The starting design is an 86-residue minibinder that lies against the strands of its target, a DUF2197 domain-containing protein from Oceanospirillaceae.

Target sequence, possibly one domain of the protein: MRCLCPQCKSLLEHQSISLHSGLVEVKHIHNNTLYICKDCSAQIGLVSVPHSWQLMPYTENQRVA

Starting binder: SNPYGFNLEPLSLEVIMWYILQDVSPRGQRIVRRTFRAFLRGASRRRIRRLFFRLSREERRYFIDVLREFAPENRRARRFLRIVLN

Predicted starting complex, target first:
């Protein structure tokens, strides 16, 4: 998790309403969407209501390459 | 795989579980985690189903809906789905 890019860090810390340019949508199911950042490979979940960005904890997919 | 340049086939069951956890009660969350743990450890179909059926009807429906969304592209999700449906 130390490898987050500045945009992902800011998004998680400030809970920004909008996406940043590096986020790519993976799958949207009901109220929940998974993104992956193309810059730092972080897997970031969005719960739409109530709005919450969450870093996916303990996922091996953050290191897939 | 997918048009975004990431290989999604090894998408972990932990990510799939995350979707389910967002829409169940705190008690439901504990049951979901135990059900996933049982599946990952290779527990019997009967044991996995016993845990799954402790969820409310709505929570079971949502659990299945999420698994169905991943089933076309994830073999472990397909296997899990077959266990809880049958």
């Amino acid at each position: 998790m130390r490898c987050l890019c500045p945009q992902c860090k800011s998004l998680l810390e400030h809970q920004s309403i909008s996406l940043h340019s590096g986020l790519v949508e993976v799958k949207h199911i009901h109220n929940n969407t998974l993104y992956i950042c193309k810059d730092c490979s972080a897997q970031i979940g969005l719960v739409s209501v109530p709005h919450s960005w969450q870093l996916m904890p303990y996922t091996e997919n953050q290191r897939v390459a | 795989s997918n048009p975004y340049g990431f290989n999604l086939e090894p998408l972990s069951l932990e990510v799939i579980m995350w979707y389910i956890l967002q829409d169940v009660s705190p008690r439901g969350q504990r049951i979901v985690r135990r059900t996933f743990r049982a599946f990952l450890r290779g527990a019997s179909r009967r044991r996995i189903r016993r845990l799954f059926f402790r969820l409310s009807r709505e929570e079971r429906r949502y659990f299945i809906d999420v698994l169905r969304e991943f089933a076309p592209e994830n073999r472990r999700a397909r296997r899990f789905l077959r266990i809880v449906l049958n």

Two binder helices form most of the interface. From helix 1, Val15, Trp18, Tyr19, Gln22 and Asp23 meet a surface that includes target Asn32, Leu34, Val47 and Met56. From helix 4, Tyr62, Val66, Glu69 and Phe70 gather around target Lys27, Ile29 and His30, while Glu73 in the following loop forms a salt bridge with that lysine.

All structures and outcomes here are computed predictions, not laboratory measurements. Each round mutates the best design so far, called the reference, and its mutations carry forward only if the variant ranks higher.

## Round 1: positions 6 and 18

What happens when the binder takes phenylalanine 6 to tryptophan in a loop and tryptophan 18 to isoleucine in helix 1?

Result: The variant ranks far lower and cannot be placed reliably on the target. In the reference, Phe6 touches target Ile36, while Trp18 lies against target Asn32, Thr33, Gly45, Leu46 and Met56 and hydrogen-bonds to Gln54. Isoleucine has neither the broad ring nor its hydrogen-bond donor, a likely cost, though either mutation may contribute.

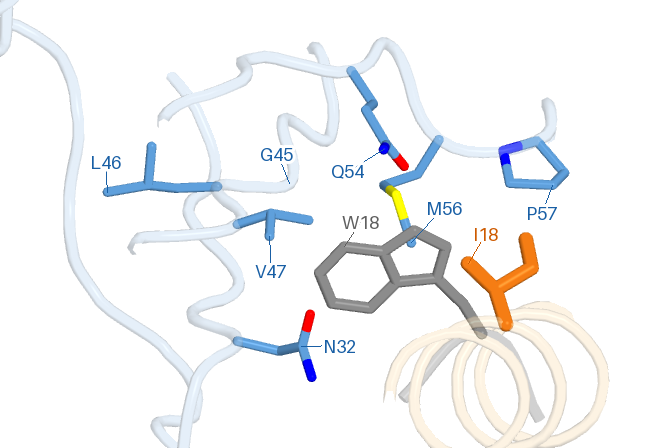
Tryptophan 18 to isoleucine, with the old side chain gray, the new one orange and target residues, including Asn32, Gln54 and Met56, blue. In every panel, a dashed line is a polar contact in that particular model; some don't hold up in repeat predictions, and the text doesn't count them.

## Round 2: positions 10 and 18

How does proline 10 to glycine fare alongside tryptophan 18 to aspartate?

Result: The pair is predicted to bind far worse, with no dependable binding arrangement. Binder loop residue Pro10 has no stable target contact, so suspicion falls on trading the large ring for a small, charged group beside hydrophobic target Leu46 and Met56.

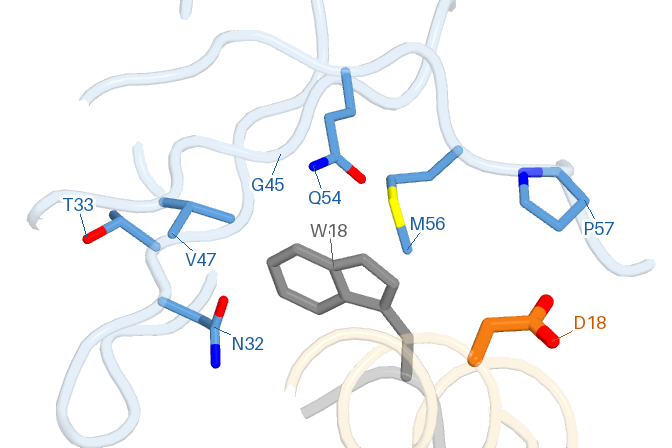
Tryptophan 18 to aspartate near target Asn32, Gln54 and Met56.

## Round 3: position 19

What does tyrosine 19 to alanine do on its own?

Result: It is expected to reduce affinity sharply. In helix 1, Tyr19 hydrogen-bonds to the backbone of target Lys27 and Leu34 and nestles against Ile29, Asn32 and Leu34. Alanine probably leaves that space unfilled, and the binder's placement becomes uncertain.

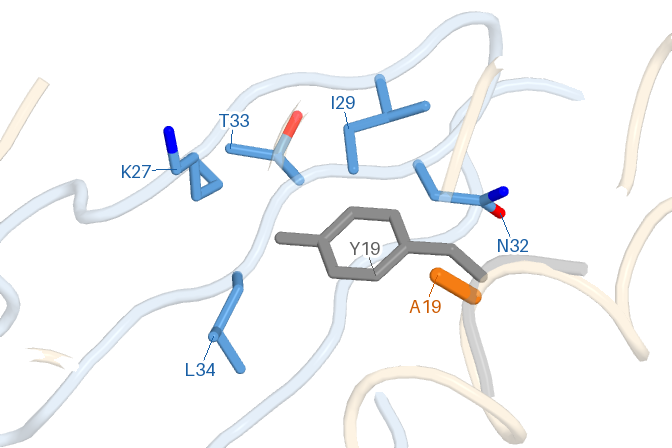
Tyrosine 19 to alanine among target Lys27, Ile29, Asn32 and Leu34.

## Round 4: positions 18 and 23

How does helix 1 respond to tryptophan 18 to lysine with aspartate 23 to alanine?

Result: The design ranks far lower, and no clear complex emerges. Lysine is long but lacks the flat face that Trp18 offers the target, and alanine cannot make Asp23's hydrogen bond to target Asn32. Both losses may matter.

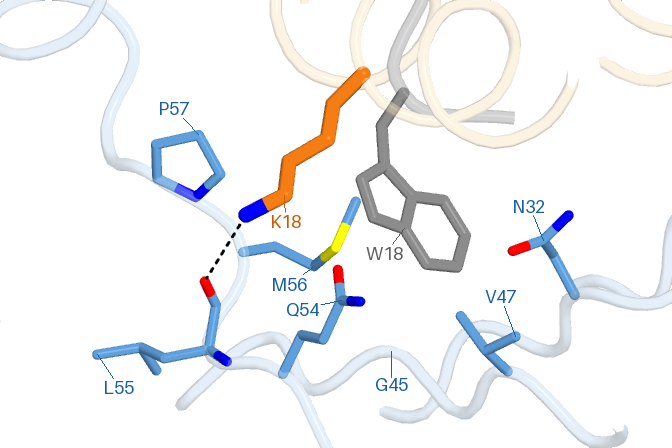
Tryptophan 18 to lysine near target Asn32, Val47 and Gln54.

## Round 5: positions 15 and 65

What follows from valine 15 to tyrosine in helix 1 and aspartate 65 to glutamine in helix 4?

Result: Together they are predicted to diminish binding greatly. Val15 rests on target Leu34, whereas Asp65 only grazes target His30. A bulky tyrosine may crowd the interface, but the variant's modelled position is too uncertain to confirm this.

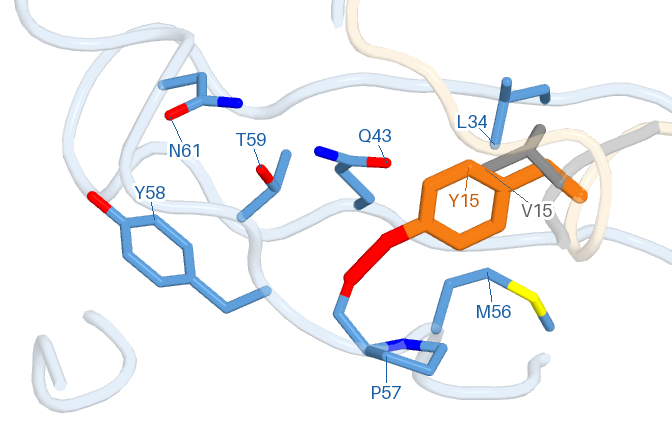
Valine 15 to tyrosine near target Leu34, Gln43 and Met56.

## Round 6: positions 66 and 69

What if helix 4 carries valine 66 to arginine and glutamate 69 to arginine?

Result: The variant is predicted to bind far worse and finds no settled position. Both original residues touch target Ile29, and Glu69 has a backbone hydrogen bond with target Lys27. Two long, positive side chains could crowd the isoleucine and repel the lysine.

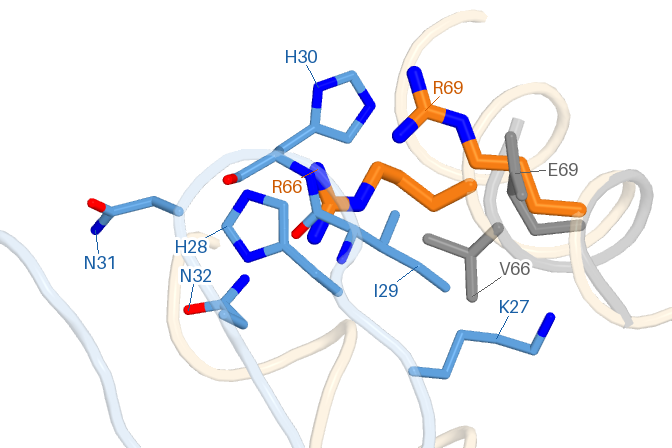
Valine 66 to arginine and glutamate 69 to arginine, overlaid on the reference pose near target Lys27, Ile29 and His30.

## Round 7: positions 19 and 23

Where do tyrosine 19 to phenylalanine and aspartate 23 to glutamate leave the design?

Result: It ranks higher and becomes the reference. Phe19 gives up tyrosine's hydrogen bonds but sits against target Lys27, Ile29, Asn32, Thr33 and Leu34, suggesting that the ring matters more than the hydroxyl. The longer Glu23 keeps the hydrogen bond to target Asn32. Neither mutation can be credited separately.

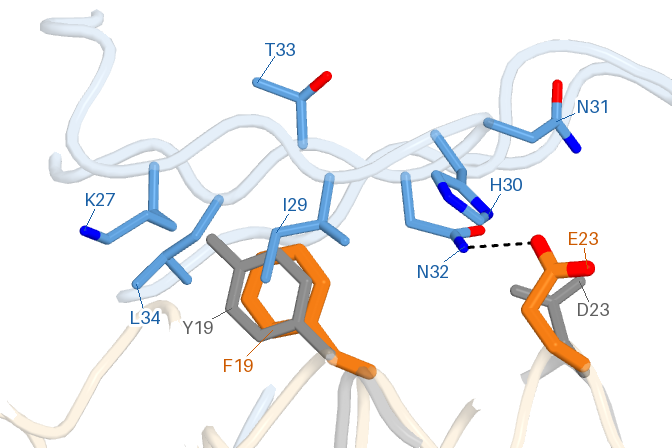
Tyrosine 19 to phenylalanine and aspartate 23 to glutamate beside target Ile29, Asn32 and Leu34.

## Round 8: positions 18 and 19

What comes of tryptophan 18 to aspartate with phenylalanine 19 to valine?

Result: These mutations are expected to reduce affinity severely. The neighboring binder rings cover target residues from Ile29 and Leu34 across to Leu46 and Met56. The smaller replacements probably cannot span that surface, and the binder has no reliable placement.

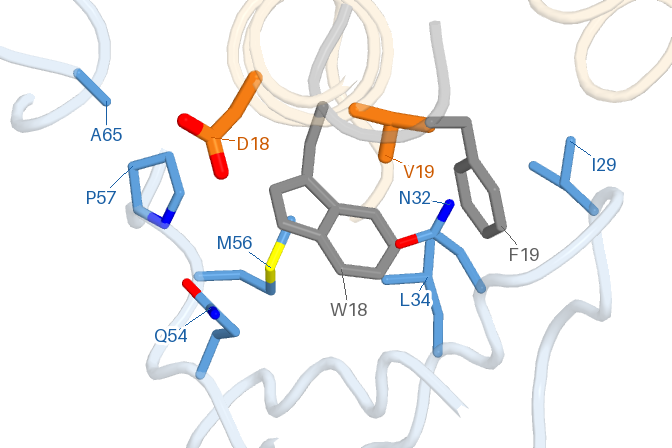
Tryptophan 18 to aspartate and phenylalanine 19 to valine near target Ile29, Leu34 and Met56.

## Round 9: positions 11 and 70

What is the effect of leucine 11 to isoleucine in a loop and phenylalanine 70 to tryptophan in helix 4?

Result: The pair is predicted to boost binding greatly, and both join the reference. Binder residue 11 touches target Leu34 before and after. Where Phe70 meets target Lys27 and Ile29, Trp70 meets Val26, Lys27 and Leu34. The larger ring may cover this hydrophobic patch more fully, although isoleucine could share the credit.

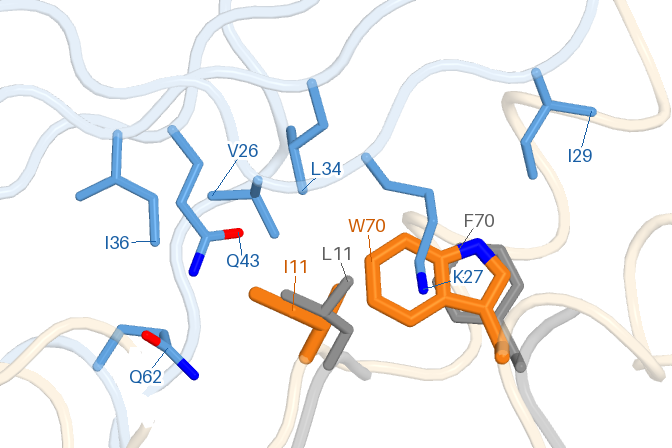
Phenylalanine 70 to tryptophan and leucine 11 to isoleucine near target Val26, Lys27 and Leu34.

## Round 10: position 23

How does glutamate 23 to threonine compare with the reference?

Result: It ranks lower. Glu23 hydrogen-bonds to target Asn32, which threonine only brushes, probably for lack of reach or a carboxylate. A new contact between binder Tyr4 and target Val24 does not compensate.

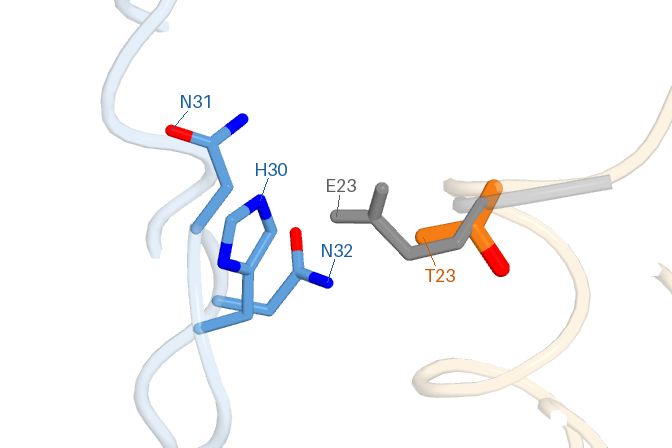
Glutamate 23 to threonine beside target His30, Asn31 and Asn32.

## Round 11: position 65

Does aspartate 65 to histidine in helix 4 change anything?

Result: The variant is predicted to bind better and becomes the reference. Asp65 has no lasting target contact at this stage, while His65 lightly touches target Ile29, and binder Glu23 gains contact with target His30. These small differences do not clearly explain the gain.

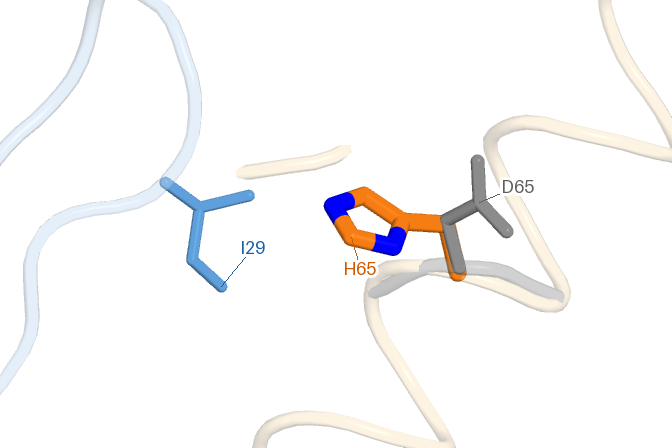
Aspartate 65 to histidine beside target Ile29.

## Round 12: position 19

How does the binder fare with phenylalanine 19 to glutamate?

Result: It ranks far lower. Glu19 only skims target Lys27, Ile29, Asn32 and Leu34, and binder Trp18 loses target Leu46. A carboxylate seems poorly suited to this largely nonpolar site, even with lysine nearby. New contacts from binder Tyr4, Leu8 and Ser12 do not offset the loss.

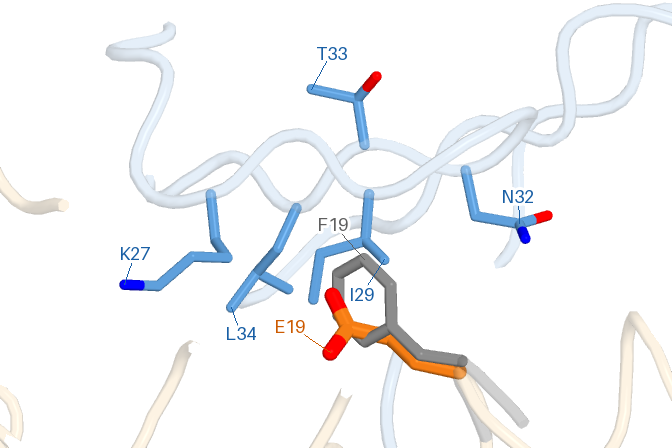
Phenylalanine 19 to glutamate among target Lys27, Ile29, Asn32 and Leu34.

## Round 13: position 3

What about proline 3 to tryptophan in the binder's opening loop?

Result: Predicted binding is about the same, so the reference stands. Neither residue makes a stable target contact, so the added ring apparently has nothing to engage.

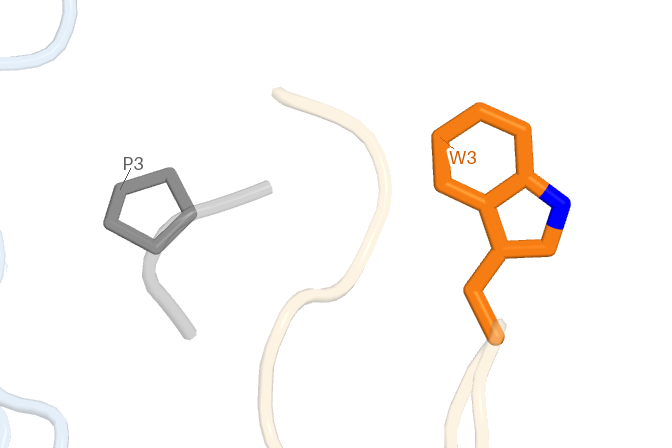
Proline 3 to tryptophan, with the old binder overlaid on the new pose and no target residue near enough to draw.

## Round 14: positions 11 and 19

What happens when isoleucine 11 to leucine accompanies phenylalanine 19 to glutamate?

Result: The combination is predicted to diminish binding sharply. Binder residue 11 moves from target Leu34 to Ile36 and Gln43, and Glu19 retains only target Ile29 from the ring's contacts. Given round 12, the glutamate is probably enough to explain the drop.

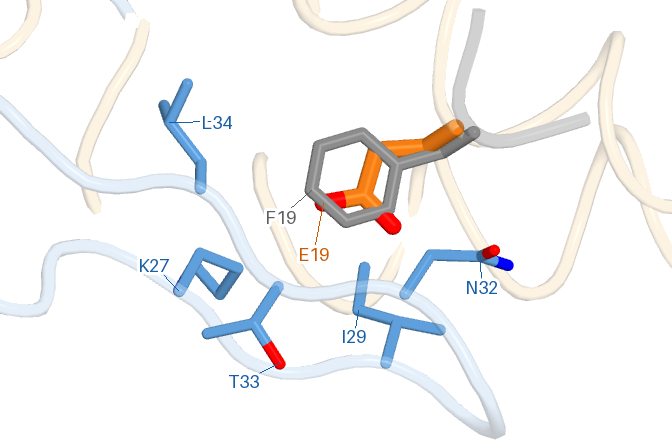
Phenylalanine 19 to glutamate near target Ile29, Thr33 and Leu34.

## Round 15: position 9

Where does glutamate 9 to leucine, in a binder loop, rank?

Result: It is roughly level with the reference and is not kept. Glu9 touches and hydrogen-bonds to target Tyr58, whereas leucine meets target Gln62, and binder Tyr4 picks up target Val24. The hydrogen bond appears either minor or replaceable.

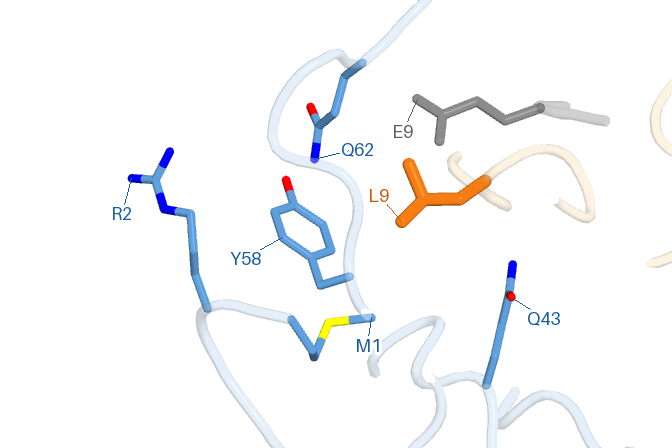
Glutamate 9 to leucine near target Gln43, Tyr58 and Gln62.

## Round 16: positions 18 and 69

What do tryptophan 18 to serine and glutamate 69 to tryptophan do together?

Result: The variant is predicted to bind far worse, with no trustworthy placement. Serine is probably too small to replace Trp18 against target Leu46, Gln54 and Met56. A bulky ring may also fit poorly where Glu69 meets target Lys27 and Ile29.

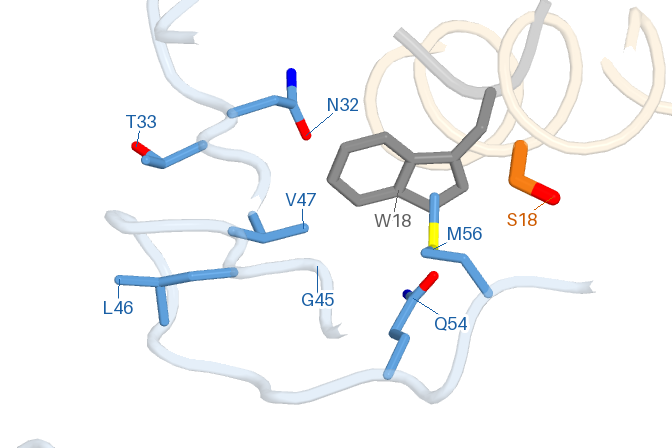
Tryptophan 18 to serine near target Leu46, Gln54 and Met56.

## Round 17: positions 10 and 14

How do proline 10 to glycine in the loop and glutamate 14 to asparagine in helix 1 affect the design?

Result: Expected affinity hardly changes, and neither is kept. Binder residue 10 still lacks a stable contact, and residue 14 trades a faint touch on target Pro57 for one on Arg63. Binder Phe6 and Leu8 gain target Val26 as Trp70 loses it. Both mutated positions seem peripheral.

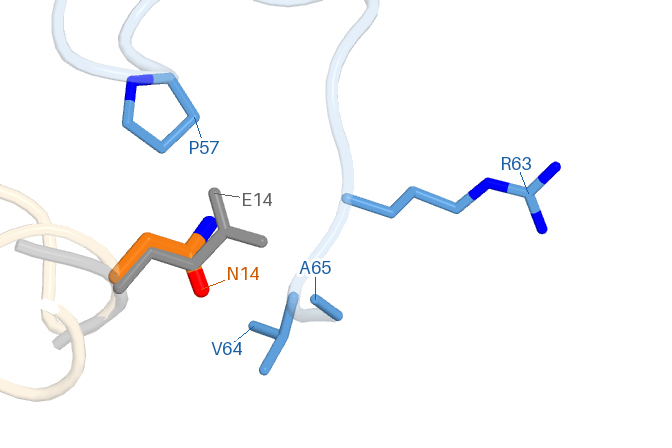
Glutamate 14 to asparagine near target Pro57 and Arg63.

## Round 18: positions 23 and 66

What follows from glutamate 23 to glutamine with valine 66 to glutamate?

Result: The design ranks far lower, and the binder shifts. Gln23 meets target Ile29 instead of His30 and Asn32, while residue 66 leaves Ile29 for a salt bridge with target Lys27. Binder Trp18 loses its hydrogen bond to target Gln54, although others form elsewhere. The new polar contacts apparently cannot repay the disturbed fit.

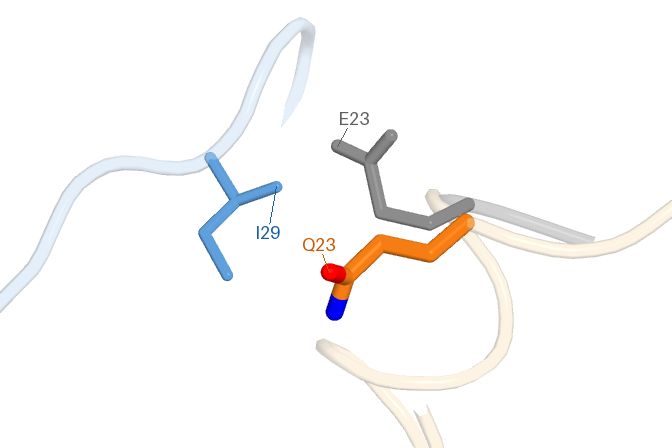
Glutamate 23 to glutamine beside target Ile29, with the old binder overlaid on the new pose.

## Round 19: positions 18 and 69

How does tryptophan 18 to leucine fare with glutamate 69 to tryptophan?

Result: The pair is expected to reduce affinity greatly, leaving the binder's position unresolved. Leucine is hydrophobic but lacks Trp18's breadth and its hydrogen bond to target Gln54. As in round 16, the mutation beside target Lys27 and Ile29 may share the blame.

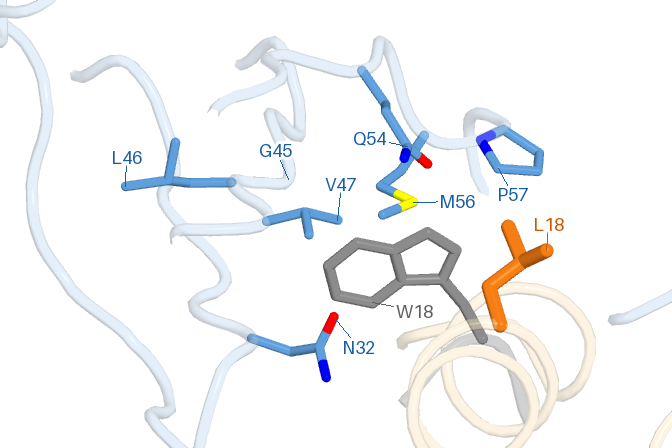
Tryptophan 18 to leucine near target Leu46, Gln54 and Met56.

## What this target wants

The best design comes from round 11 and ranks far higher than the start, with a confidently predicted interface. It carries leucine 11 to isoleucine, tyrosine 19 to phenylalanine, aspartate 23 to glutamate, aspartate 65 to histidine and phenylalanine 70 to tryptophan.

Final binder: SNPYGFNLEPISLEVIMWFILQEVSPRGQRIVRRTFRAFLRGASRRRIRRLFFRLSREERRYFIHVLREWAPENRRARRFLRIVLN

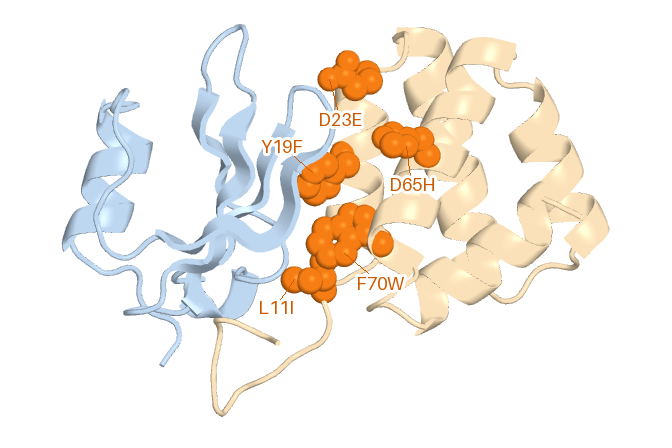
The final complex, with the target pale blue, the binder pale orange and side chains that differ from the start as orange spheres.

The predictions favor two aromatic anchors on binder helix 1. Trp18 covers target Gly45, Leu46 and Met56 and hydrogen-bonds to Gln54. Every variant lacking it ranks far lower, though each also has a second mutation. Phe19 fills the site around target Ile29 and Leu34, where alanine or glutamate alone is very costly. Beside these anchors, the favored binder has a compact Val15 and Ile11 against target Leu34, and an acidic residue at 23 that hydrogen-bonds to target Asn32.

On helix 4, the predictions favor Val66 against target Ile29, histidine over aspartate at 65, and Trp70, introduced together with Ile11, across target Val26, Lys27 and Leu34. Binder Glu69 and Glu73 engage that lysine.

The mutations tried at binder positions 3, 9, 10 and 14 make little predicted difference. The changes to avoid are small, aliphatic or charged replacements for the rings at 18 and 19 and, less certainly because they come in pairs, bulk at 15 or 69 and charge at 66.